# Side-chain swaps in a minibinder against an EspG family protein

The target was an EspG family protein from *Amycolatopsis*.

Target sequence: MLQKPVELTLQTYETLLDQHNLGDIHPTLVRGAQWYLPEERRELAATAQSELDRQGLLRRGRIDDEFLDTLRFLQRPAVEYYSWVKSEGRERTVRAAGSGREAVNVVLVDKVVYLTPTRPDTLAQDFTGLLPEAPAARTPSLNCSEADLQVLMKGEMLTGTGPSIRDAKKILQWIRSPHTFFGRLYVAIRDGGGNRKRVERPPGWMDTEHGRVVFGPDAKGWVSLMGAGPHEIVAKVVQLESQLRGR

Starting binder sequence: MRRPLSDDELKGLVIFAILMKDDDEYLEGTKEYADRVFDSVKENFPDLTEDELEKIYQYLKFIFS

Modelled complex:
């Protein structure tokens, strides 16, 4: 298990996955296809060795076995929450990956990967703590059909009055609000057969001048929106995880 | 035809297209993903003018760059 924080360049992280045949890098760390000549591979290996040494992760010139096990775990966690987060124009991604015995936060900032040990029993809370801080919007929970929302987005009139139609108009007002950020909340699990299952249409979240909202499609053609403080984000990712497990 | 859409209305179309689209997480944050969202907007809203499409493209650059 990971014992202390580890910091590696993304290039070294990729090199380690390749050297140890650990499979494809996680989507939050993808930077496009890379192909290397043999001489380039030797140089990448030397750089990775140097970075491991600086982190205290070498044993007799080889990668520490517990850290290698952490990399294996990160390739196949039982549950993970992740998001692409833009912060002050910088590319940033956040991931919390967990199993019954281990949990690790993985943060990418400016091509550097930060690994931090965390606790499996607070994974959703720890994930939410990786997101930028923002106040929750003050709004009732809103629900409308996807069809009604699409009609309103085209500038057309809806032919009724009711709670769902009023909610569609309010959701549209939120979607059209000036915002500093828009992103999505991803959740994935591994089922009993070891197959990865991910939320098909991850909900969005958005920071407006009136606070943070979380919104998106649900099953059966409906859209919901709510003000989203840390507790609401935790509840949302836990709900999505439960849905993936058939609950 | 219909009136021109405001900047806020165009941003709303983009956000809606992103949320209703089946997602390819391996493309998130790439030009390829932005191009696919742009194509989806054009397909779902065929009445958009060239000026409206340019504004949509600039917004996609804002959220994905």
């Amino acid at each position: 298990m990971l014992q202390k924080p580890v910091e590696l360049t993304l290039q070294t992280y990729e090199t380690l996955l390749d050297q140890h045949n650990l499979g494809d890098i996680h989507p939050t760390l993808v930077r496009g296809a890379q192909w290397y000549l043999p001489e380039e591979r030797r140089e990448l290996a030397a750089t990775a060795q140097s970075e491991l040494d600086r982190q205290g992760l070498l044993r007799r010139g080889r990668i520490d076995d517990e850290f290698l096990d952490t990399l294996r775990f990160l390739q196949r966690p039982a549950v993970e929450y992740y998001s692409w987060v833009k912060s002050e124009g910088r590319e940033r991604t956040v991931r919390a990956a967990g199993s019954g015995r281990e949990a690790v936060n993985v943060v990418l900032v400016d091509k550097v990967v930060y690994l931090t040990p965390t606790r499996p029993d607070t994974l959703a809370q720890d994930f939410t703590g990786l997101l930028p801080e923002a106040p929750a919007a003050r709004t009732p929970s809103l629900n409308c059909s996807e069809a009604d929302l699409q009609v309103l987005m085209k500038g057309e009139m809806l032919t009724g009055t009711g709670p769902s139609i009023r909610d569609a108009k309010k959701i549209l007002q939120w979607i059209r609000s000036p915002h500093t950020f828009f992103g999505r909340l991803y959740v994935a699990i591994r089922d009993g057969g070891g197959n990865r299952k991910r939320v098909e249409r991850p909900p969005g979240w958005m920071d407006t001048e009136h606070g943070r909202v979380v919104f998106g499609p649900d099953a059966k053609g409906w859209v919901s929106l709510m003000g989203a403080g840390p507790h609401e984000i935790v509840a949302k990712v836990v709900q999505l995880e439960s849905q993936l497990r058939g609950r | 035809m219909r009136r021109p859409l405001s900047d806020d209305e165009l941003k709303g179309l983009v956000i809606f297209a992103i949320l209703m689209k089946d997602d390819d997480e391996y493309l998130e944050g790439t030009k390829e993903y932005a191009d696919r969202v742009f194509d989806s907007v054009k397909e779902n809203f065929p009445d958009l003018t060239e000026d409206e499409l340019e504004k949509i493209y600039q917004y996609l650059k804002f959220i994905f760059s």

Every structure and every effect on binding described here was computed rather than measured.

## 1. Asp22 and Asp23

The first step put tryptophan in place of the binder's Asp22 and tyrosine in place of its Asp23. The pair ranked level with the starting design, which remained the reference, meaning the best design so far. Asp23 had formed salt bridges with target Arg184 and Arg198, and tyrosine kept neither. Asp22, however, had sat near the like-charged target Glu200, so relief of that repulsion may have offset the loss.

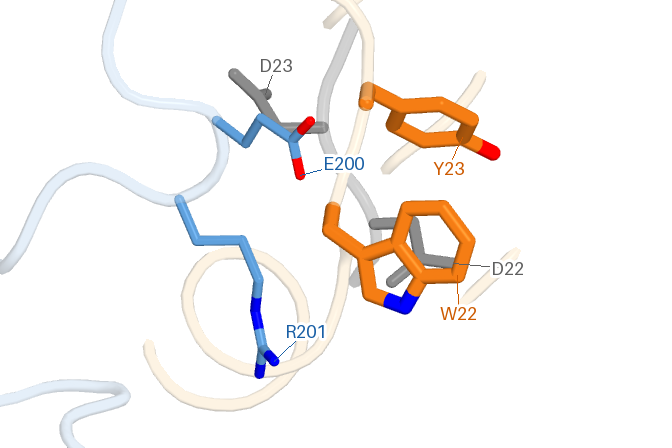
Tryptophan and tyrosine in place of Asp22 and Asp23 near target Glu200 and Arg201, with the old binder laid onto the new pose, old side chains gray, new ones orange and target residues blue. The close-ups each come from a single predicted structure, whose polar contacts are dashed; the text follows the consensus of the predictions, so the two can differ.

## 2. Tyr26 and Tyr33

Phenylalanine in place of Tyr26, with valine in place of Tyr33, was predicted to be neutral. The loop ring at 26 still rested on target Pro27 without its hydroxyl. In the binder's second helix, valine gave up a hydrogen bond to target Arg184, which suggested that this bond contributed little.

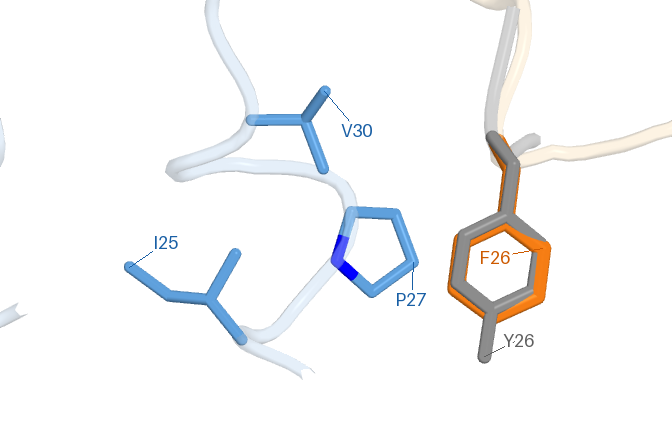
Phenylalanine in place of Tyr26, beside target Ile25, Pro27 and Val30.

## 3. Leu19 and Glu25

With tyrosine in place of Leu19 and alanine in place of Glu25, the ranking hardly moved. Tyr19, on the first helix, hydrogen-bonded to the backbone of target Gly183. Ala25 lost the loop's salt bridges to target Arg196 and Arg198 but made a backbone hydrogen bond to target Tyr186. Gains and losses may have cancelled.

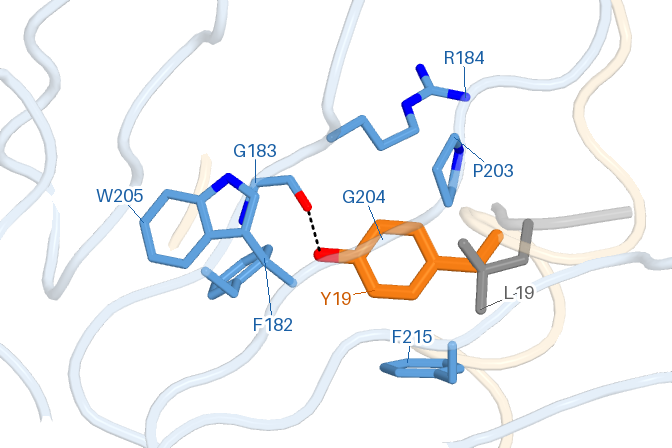
Tyrosine in place of Leu19, among target Phe182, Gly183, Arg184, Gly204 and Phe215.

## 4. Asp8 and Asp23

Tyrosine in place of Asp8 and methionine in place of Asp23 were together predicted to be tolerated. Asp8 had only grazed the target, whereas Tyr8 lay against its Pro178. Met23 lost the salt bridges but leaned on target Arg184 and kept the backbone hydrogen bond to target Arg198. New packing plausibly made up for lost charge pairing.

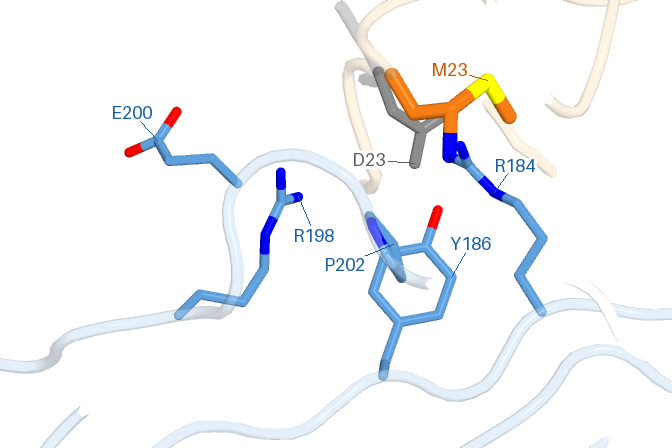
Methionine in place of Asp23, near target Arg184, Tyr186 and Arg198.

## 5. Met20 and Glu28

A variant with phenylalanine in place of Met20 and glutamine in place of Glu28 ranked alongside the reference. The ring extended the first helix's contacts to target Leu149, Gly216 and Val223. Gln28 still met target Trp84 and Tyr186, but an uncharged amide could not keep the salt bridge to target Arg184. The broader contact brought no net gain.

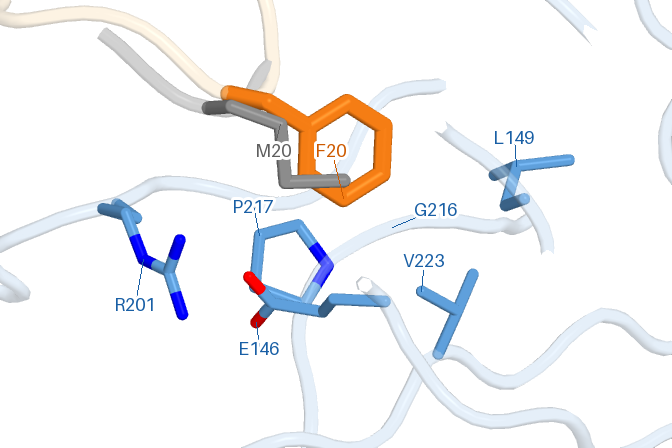
Phenylalanine in place of Met20, with target Glu146, Leu149, Pro217 and Val223.

## 6. Gly12

Tryptophan in place of Gly12 was predicted to be deleterious. Glycine had lightly touched target Met153 and Ile175. The indole hydrogen-bonded to the backbone of target Arg176, but the binder's Ile15 came away from target Ile175 and Phe215. Such bulk probably changed how the first helix sat, at a cost the new bond did not repay.

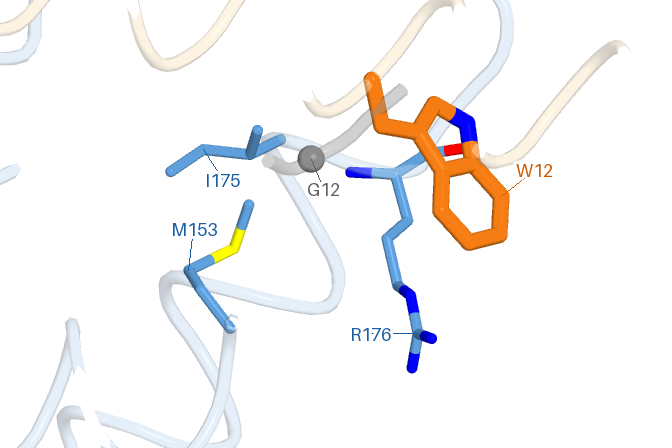
Tryptophan in place of Gly12, facing target Met153, Ile175 and Arg176.

## 7. Asp8 and Phe62

Asparagine in place of Asp8, combined with alanine in place of Phe62, ranked better and became the reference. Asn8 settled against target Pro178. On the third helix, Phe62 had merely brushed target Lys86, whereas Ala62 sat against target Glu88, which also gained a salt bridge to binder Lys11. The smaller side chain may have fitted this target loop more closely, though neither swap was tested alone.

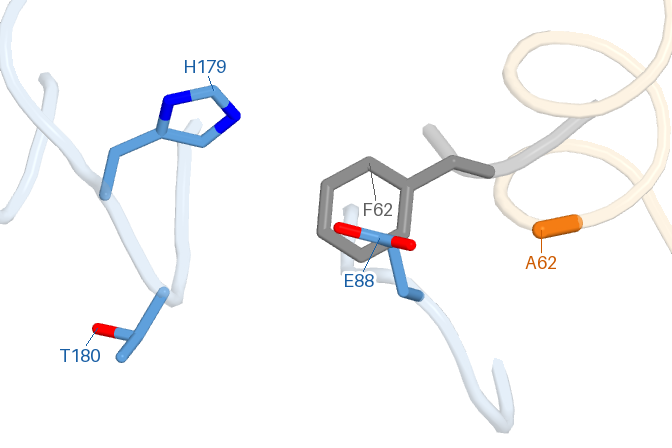
Alanine in place of Phe62, near target Glu88, His179 and Thr180.

## 8. Ile63

Leucine in place of Ile63 was predicted to be neutral and was not kept. Both isomers covered target Ser87 and Phe182 from the third helix. Contact with target Glu88 was lost, while the backbones of binder Ala62 and target Gly89 gained a hydrogen bond, apparently an even trade.

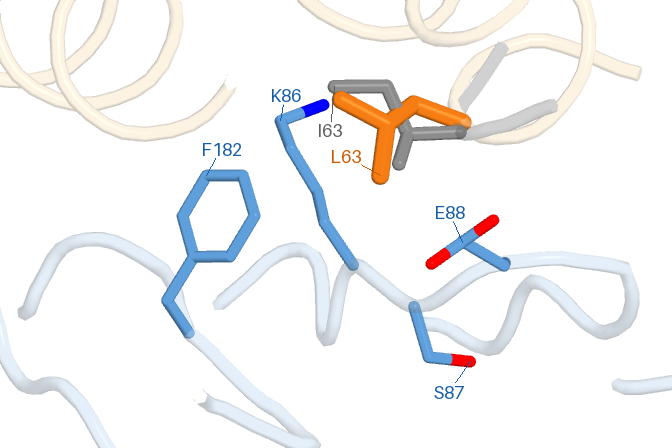
Leucine in place of Ile63, against target Lys86, Ser87, Glu88 and Phe182.

## 9. Lys21

This step put glycine in place of Lys21, a swap that was predicted to be beneficial and was carried forward. Lys21, just past the first helix, had bonded to target Arg184 through its backbone. Binder Asp22 now took that role, and Asp23 gained a salt bridge and a backbone hydrogen bond to target Arg198. Glycine made little contact itself, so its conformational freedom probably helped position its neighbours.

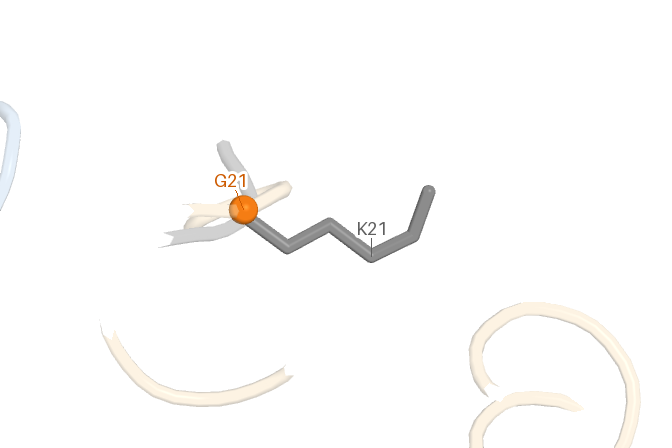
Glycine in place of Lys21, with no target residue close enough to draw.

## 10. Gly12 and Asp23

The binder ranked far worse with proline in place of Gly12 and valine in place of Asp23. Pro12 pressed on target Ile175 and Arg176, while binder Asn8, Glu9 and Lys11 all lost packing, consistent with proline distorting the helix. Val23 offered only nonpolar contact where aspartate had paired with target Arg198. Either swap, or both, could have caused the fall.

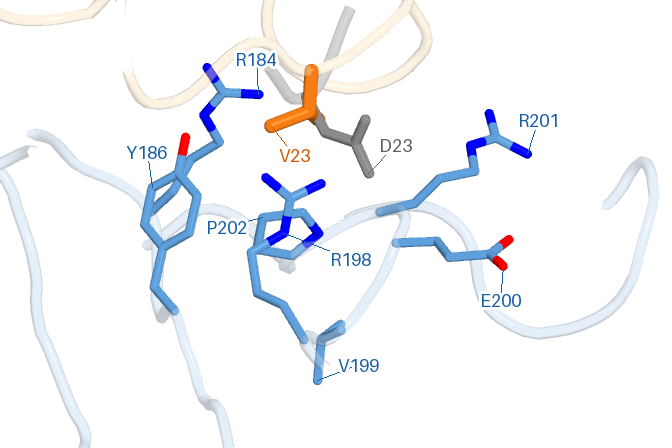
Valine in place of Asp23, among target Arg184, Tyr186, Arg198 and Pro202.

## 11. Glu28

Tryptophan in place of Glu28 was predicted to be severely damaging. This loop glutamate had formed salt bridges with target Lys86 and Arg184 and a hydrogen bond with target Tyr186. Tryptophan lay against target Trp84 and Arg184 without those bonds, and binder Asp22 and Asp23 lost hydrogen bonds too. The large ring seemingly unsettled a polar network spanning the loop.

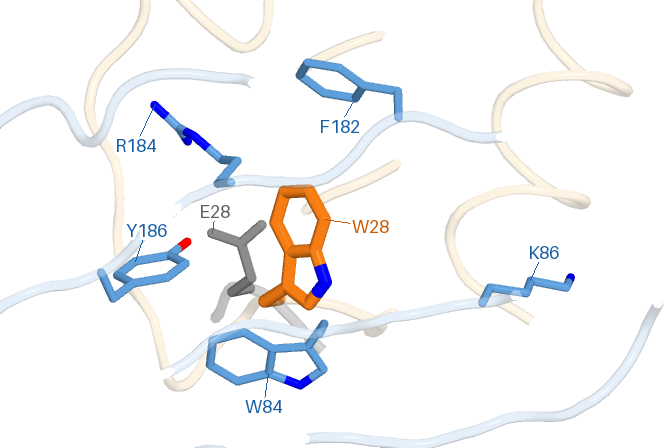
Tryptophan in place of Glu28, beside target Trp84, Lys86, Arg184 and Tyr186.

## 12. Leu19 and Glu28

Tyrosine in place of both Leu19 and Glu28 ranked worse than the reference. Tyr19 hydrogen-bonded to the target backbone at Gly183 and Trp205. Tyr28 touched target Trp84 and Lys86 but made none of glutamate's polar bonds. Since Tyr19 had been tolerated within the pair in step 3, the ring at 28 was the likelier cause.

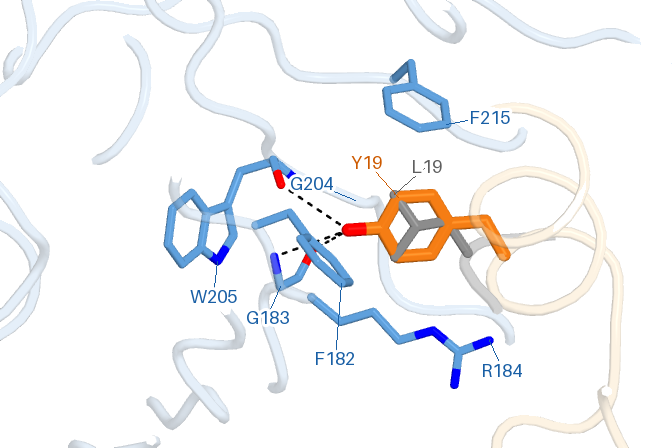
Tyrosine in place of Leu19, near target Gly183, Arg184, Trp205 and Phe215.

## 13. Glu25

Glycine in place of Glu25 was predicted to be strongly deleterious. The swap removed a hydrogen bond to target Tyr82, a salt bridge to target Arg196 and most packing around target Pro27 and Trp84. Alanine had also shortened this side chain in step 3 without a net penalty. Tyr19 may have compensated then, or another glycine may now have left the loop too flexible.

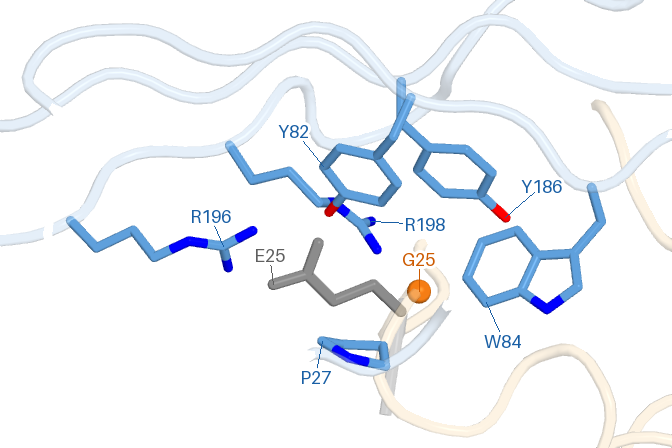
Glycine in place of Glu25, with target Pro27, Tyr82, Trp84, Tyr186 and Arg196.

## 14. Ile15 and Asp22

Glutamate in place of Ile15 and tyrosine in place of Asp22 left the ranking essentially unchanged. Glu15 lost contact with target Met206 but stayed against target Phe182 and His179, hydrogen-bonding to the latter. Tyr22 skimmed the surface and lost the backbone bond to target Arg184. The bond to histidine may have helped accommodate a charge at a largely nonpolar site.

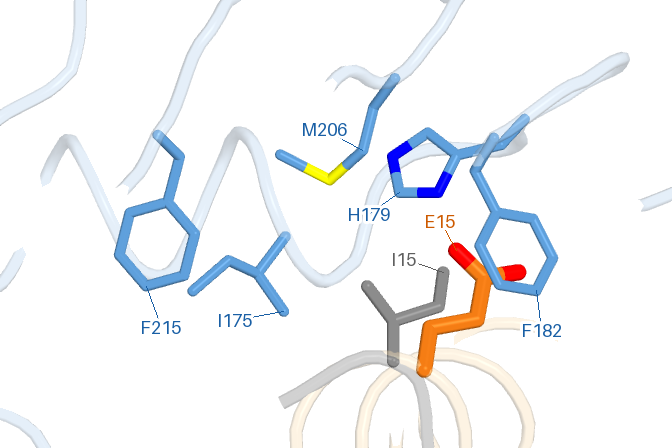
Glutamate in place of Ile15, among target His179, Phe182 and Met206.

## 15. Ile18 and Leu19

Phenylalanine in place of Ile18, with alanine in place of Leu19, was predicted to be tolerated. Of leucine's target partners, alanine kept only Phe215. Phe18, however, spread beyond target Phe182 to Lys86, Gly183 and Arg184. The larger residue appeared to cover some of the surface that its neighbour had vacated.

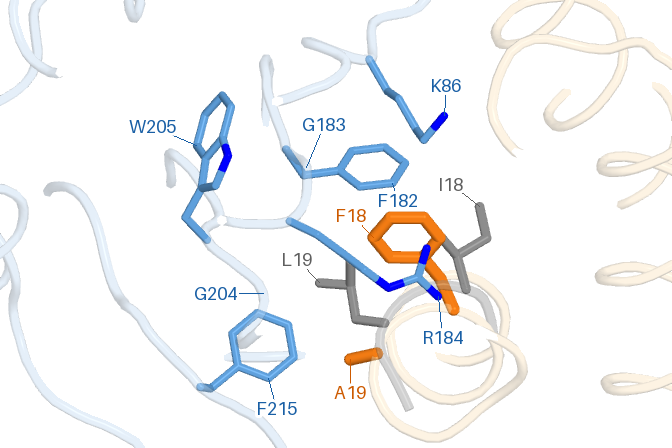
Phenylalanine and alanine in place of Ile18 and Leu19, near target Lys86, Phe182, Arg184 and Phe215.

## 16. Asn44 and Ala62

With tryptophan in place of Asn44 and histidine in place of Ala62, the design ranked worse. Position 44, on the second helix, remained at the fringe near target Lys154. His62 lacked alanine's close fit against target Glu88, and binder Ser65 lost its hydrogen bond to target Gly89. This hinted again that position 62 suited a small residue, although the swaps were not separated.

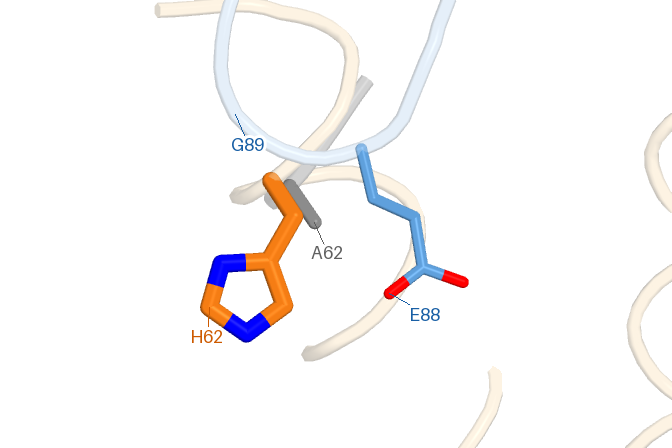
Histidine in place of Ala62, beside target Glu88 and Gly89.

## 17. Glu28 and Ile63

Glutamine in place of Glu28 and leucine in place of Ile63 were jointly predicted to be advantageous, and both entered the reference. Gln28 gave up the salt bridges but retained packing with target Trp84 and Tyr186 and the backbone bond to target Lys86, which Leu63 now touched. Backbone hydrogen bonds appeared from binder Leu19 to target Arg184 and from binder Asp23 to target Tyr186. Each swap had featured in an earlier neutral step, so the benefit may have depended on their combination or on Gly21.

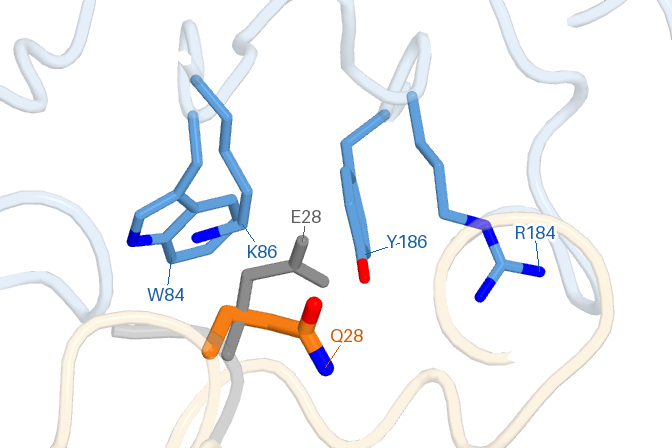
Glutamine in place of Glu28, with target Trp84, Lys86, Arg184 and Tyr186.

## 18. Gln28 and Tyr59

Tyrosine in place of Gln28, together with arginine in place of Tyr59, ranked worse. Tyr28 lost the backbone bond to target Lys86 and the contact with target Tyr186. On the third helix, Arg59 gained a salt bridge to target Glu88 but forfeited a hydrogen bond to target His179. The result resembled those of other rings at 28, though Arg59 may have contributed.

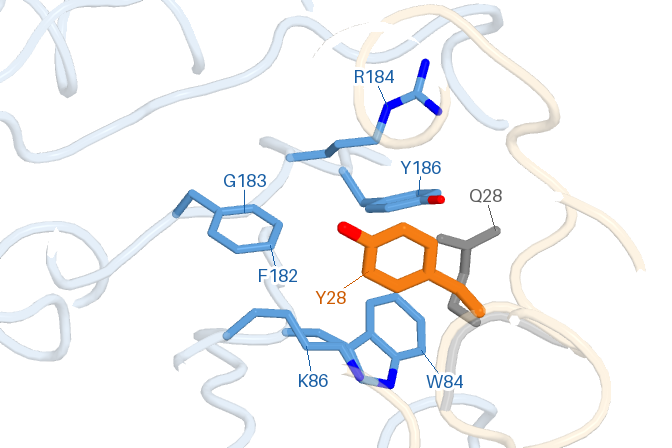
Tyrosine in place of Gln28, near target Trp84, Lys86, Arg184 and Tyr186.

## What the target favored

The best design was that of step 17, which ranked far better than the start. It carried asparagine in place of Asp8, glycine in place of Lys21, glutamine in place of Glu28, alanine in place of Phe62 and leucine in place of Ile63. Its interface was predicted with confidence.

Final binder sequence: MRRPLSDNELKGLVIFAILMGDDDEYLQGTKEYADRVFDSVKENFPDLTEDELEKIYQYLKALFS

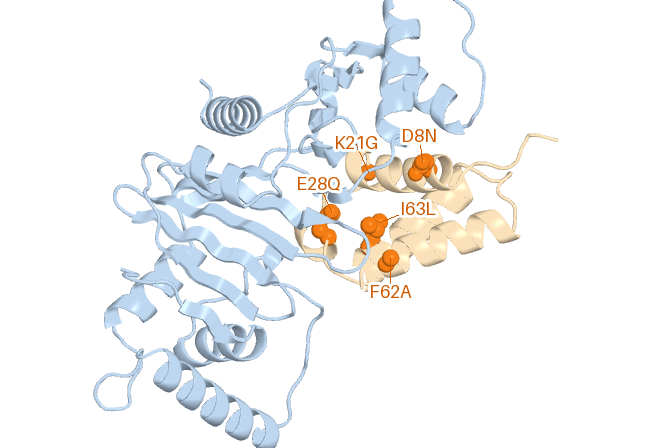
The whole final complex, with the target pale blue, the binder pale orange and side chains that differ from the start as orange spheres.

The predictions favored a largely nonpolar face on the binder's first helix. Ile15, Phe16, Ile18, Leu19 and Met20 covered a target patch including Leu149, Met153, Phe182, Met206 and Phe215. Beside them, binder Glu9 and Lys11 paired with target Arg176 and Glu88. Larger rings at binder positions 18 to 20 brought no net gain in the pairs tested.

In the following loop, the predictions favored glycine at 21, acidic residues at 23 and 25 facing target Arg198 and Arg196, and a slender polar residue at 28 against target Trp84 and Tyr186. Position 28 did not need a charge, and Asp23 was replaceable in some pairings. On the third helix, the preferred combination was tyrosine at 59 bonded to target His179, a small residue at 62 beside target Glu88, and leucine at 63 on target Phe182.

The predictions disfavored aromatic rings at binder position 28, glycine at 25 and tryptophan at 12. Proline at 12 and histidine at 62 also looked worth avoiding, although that evidence came only from paired swaps.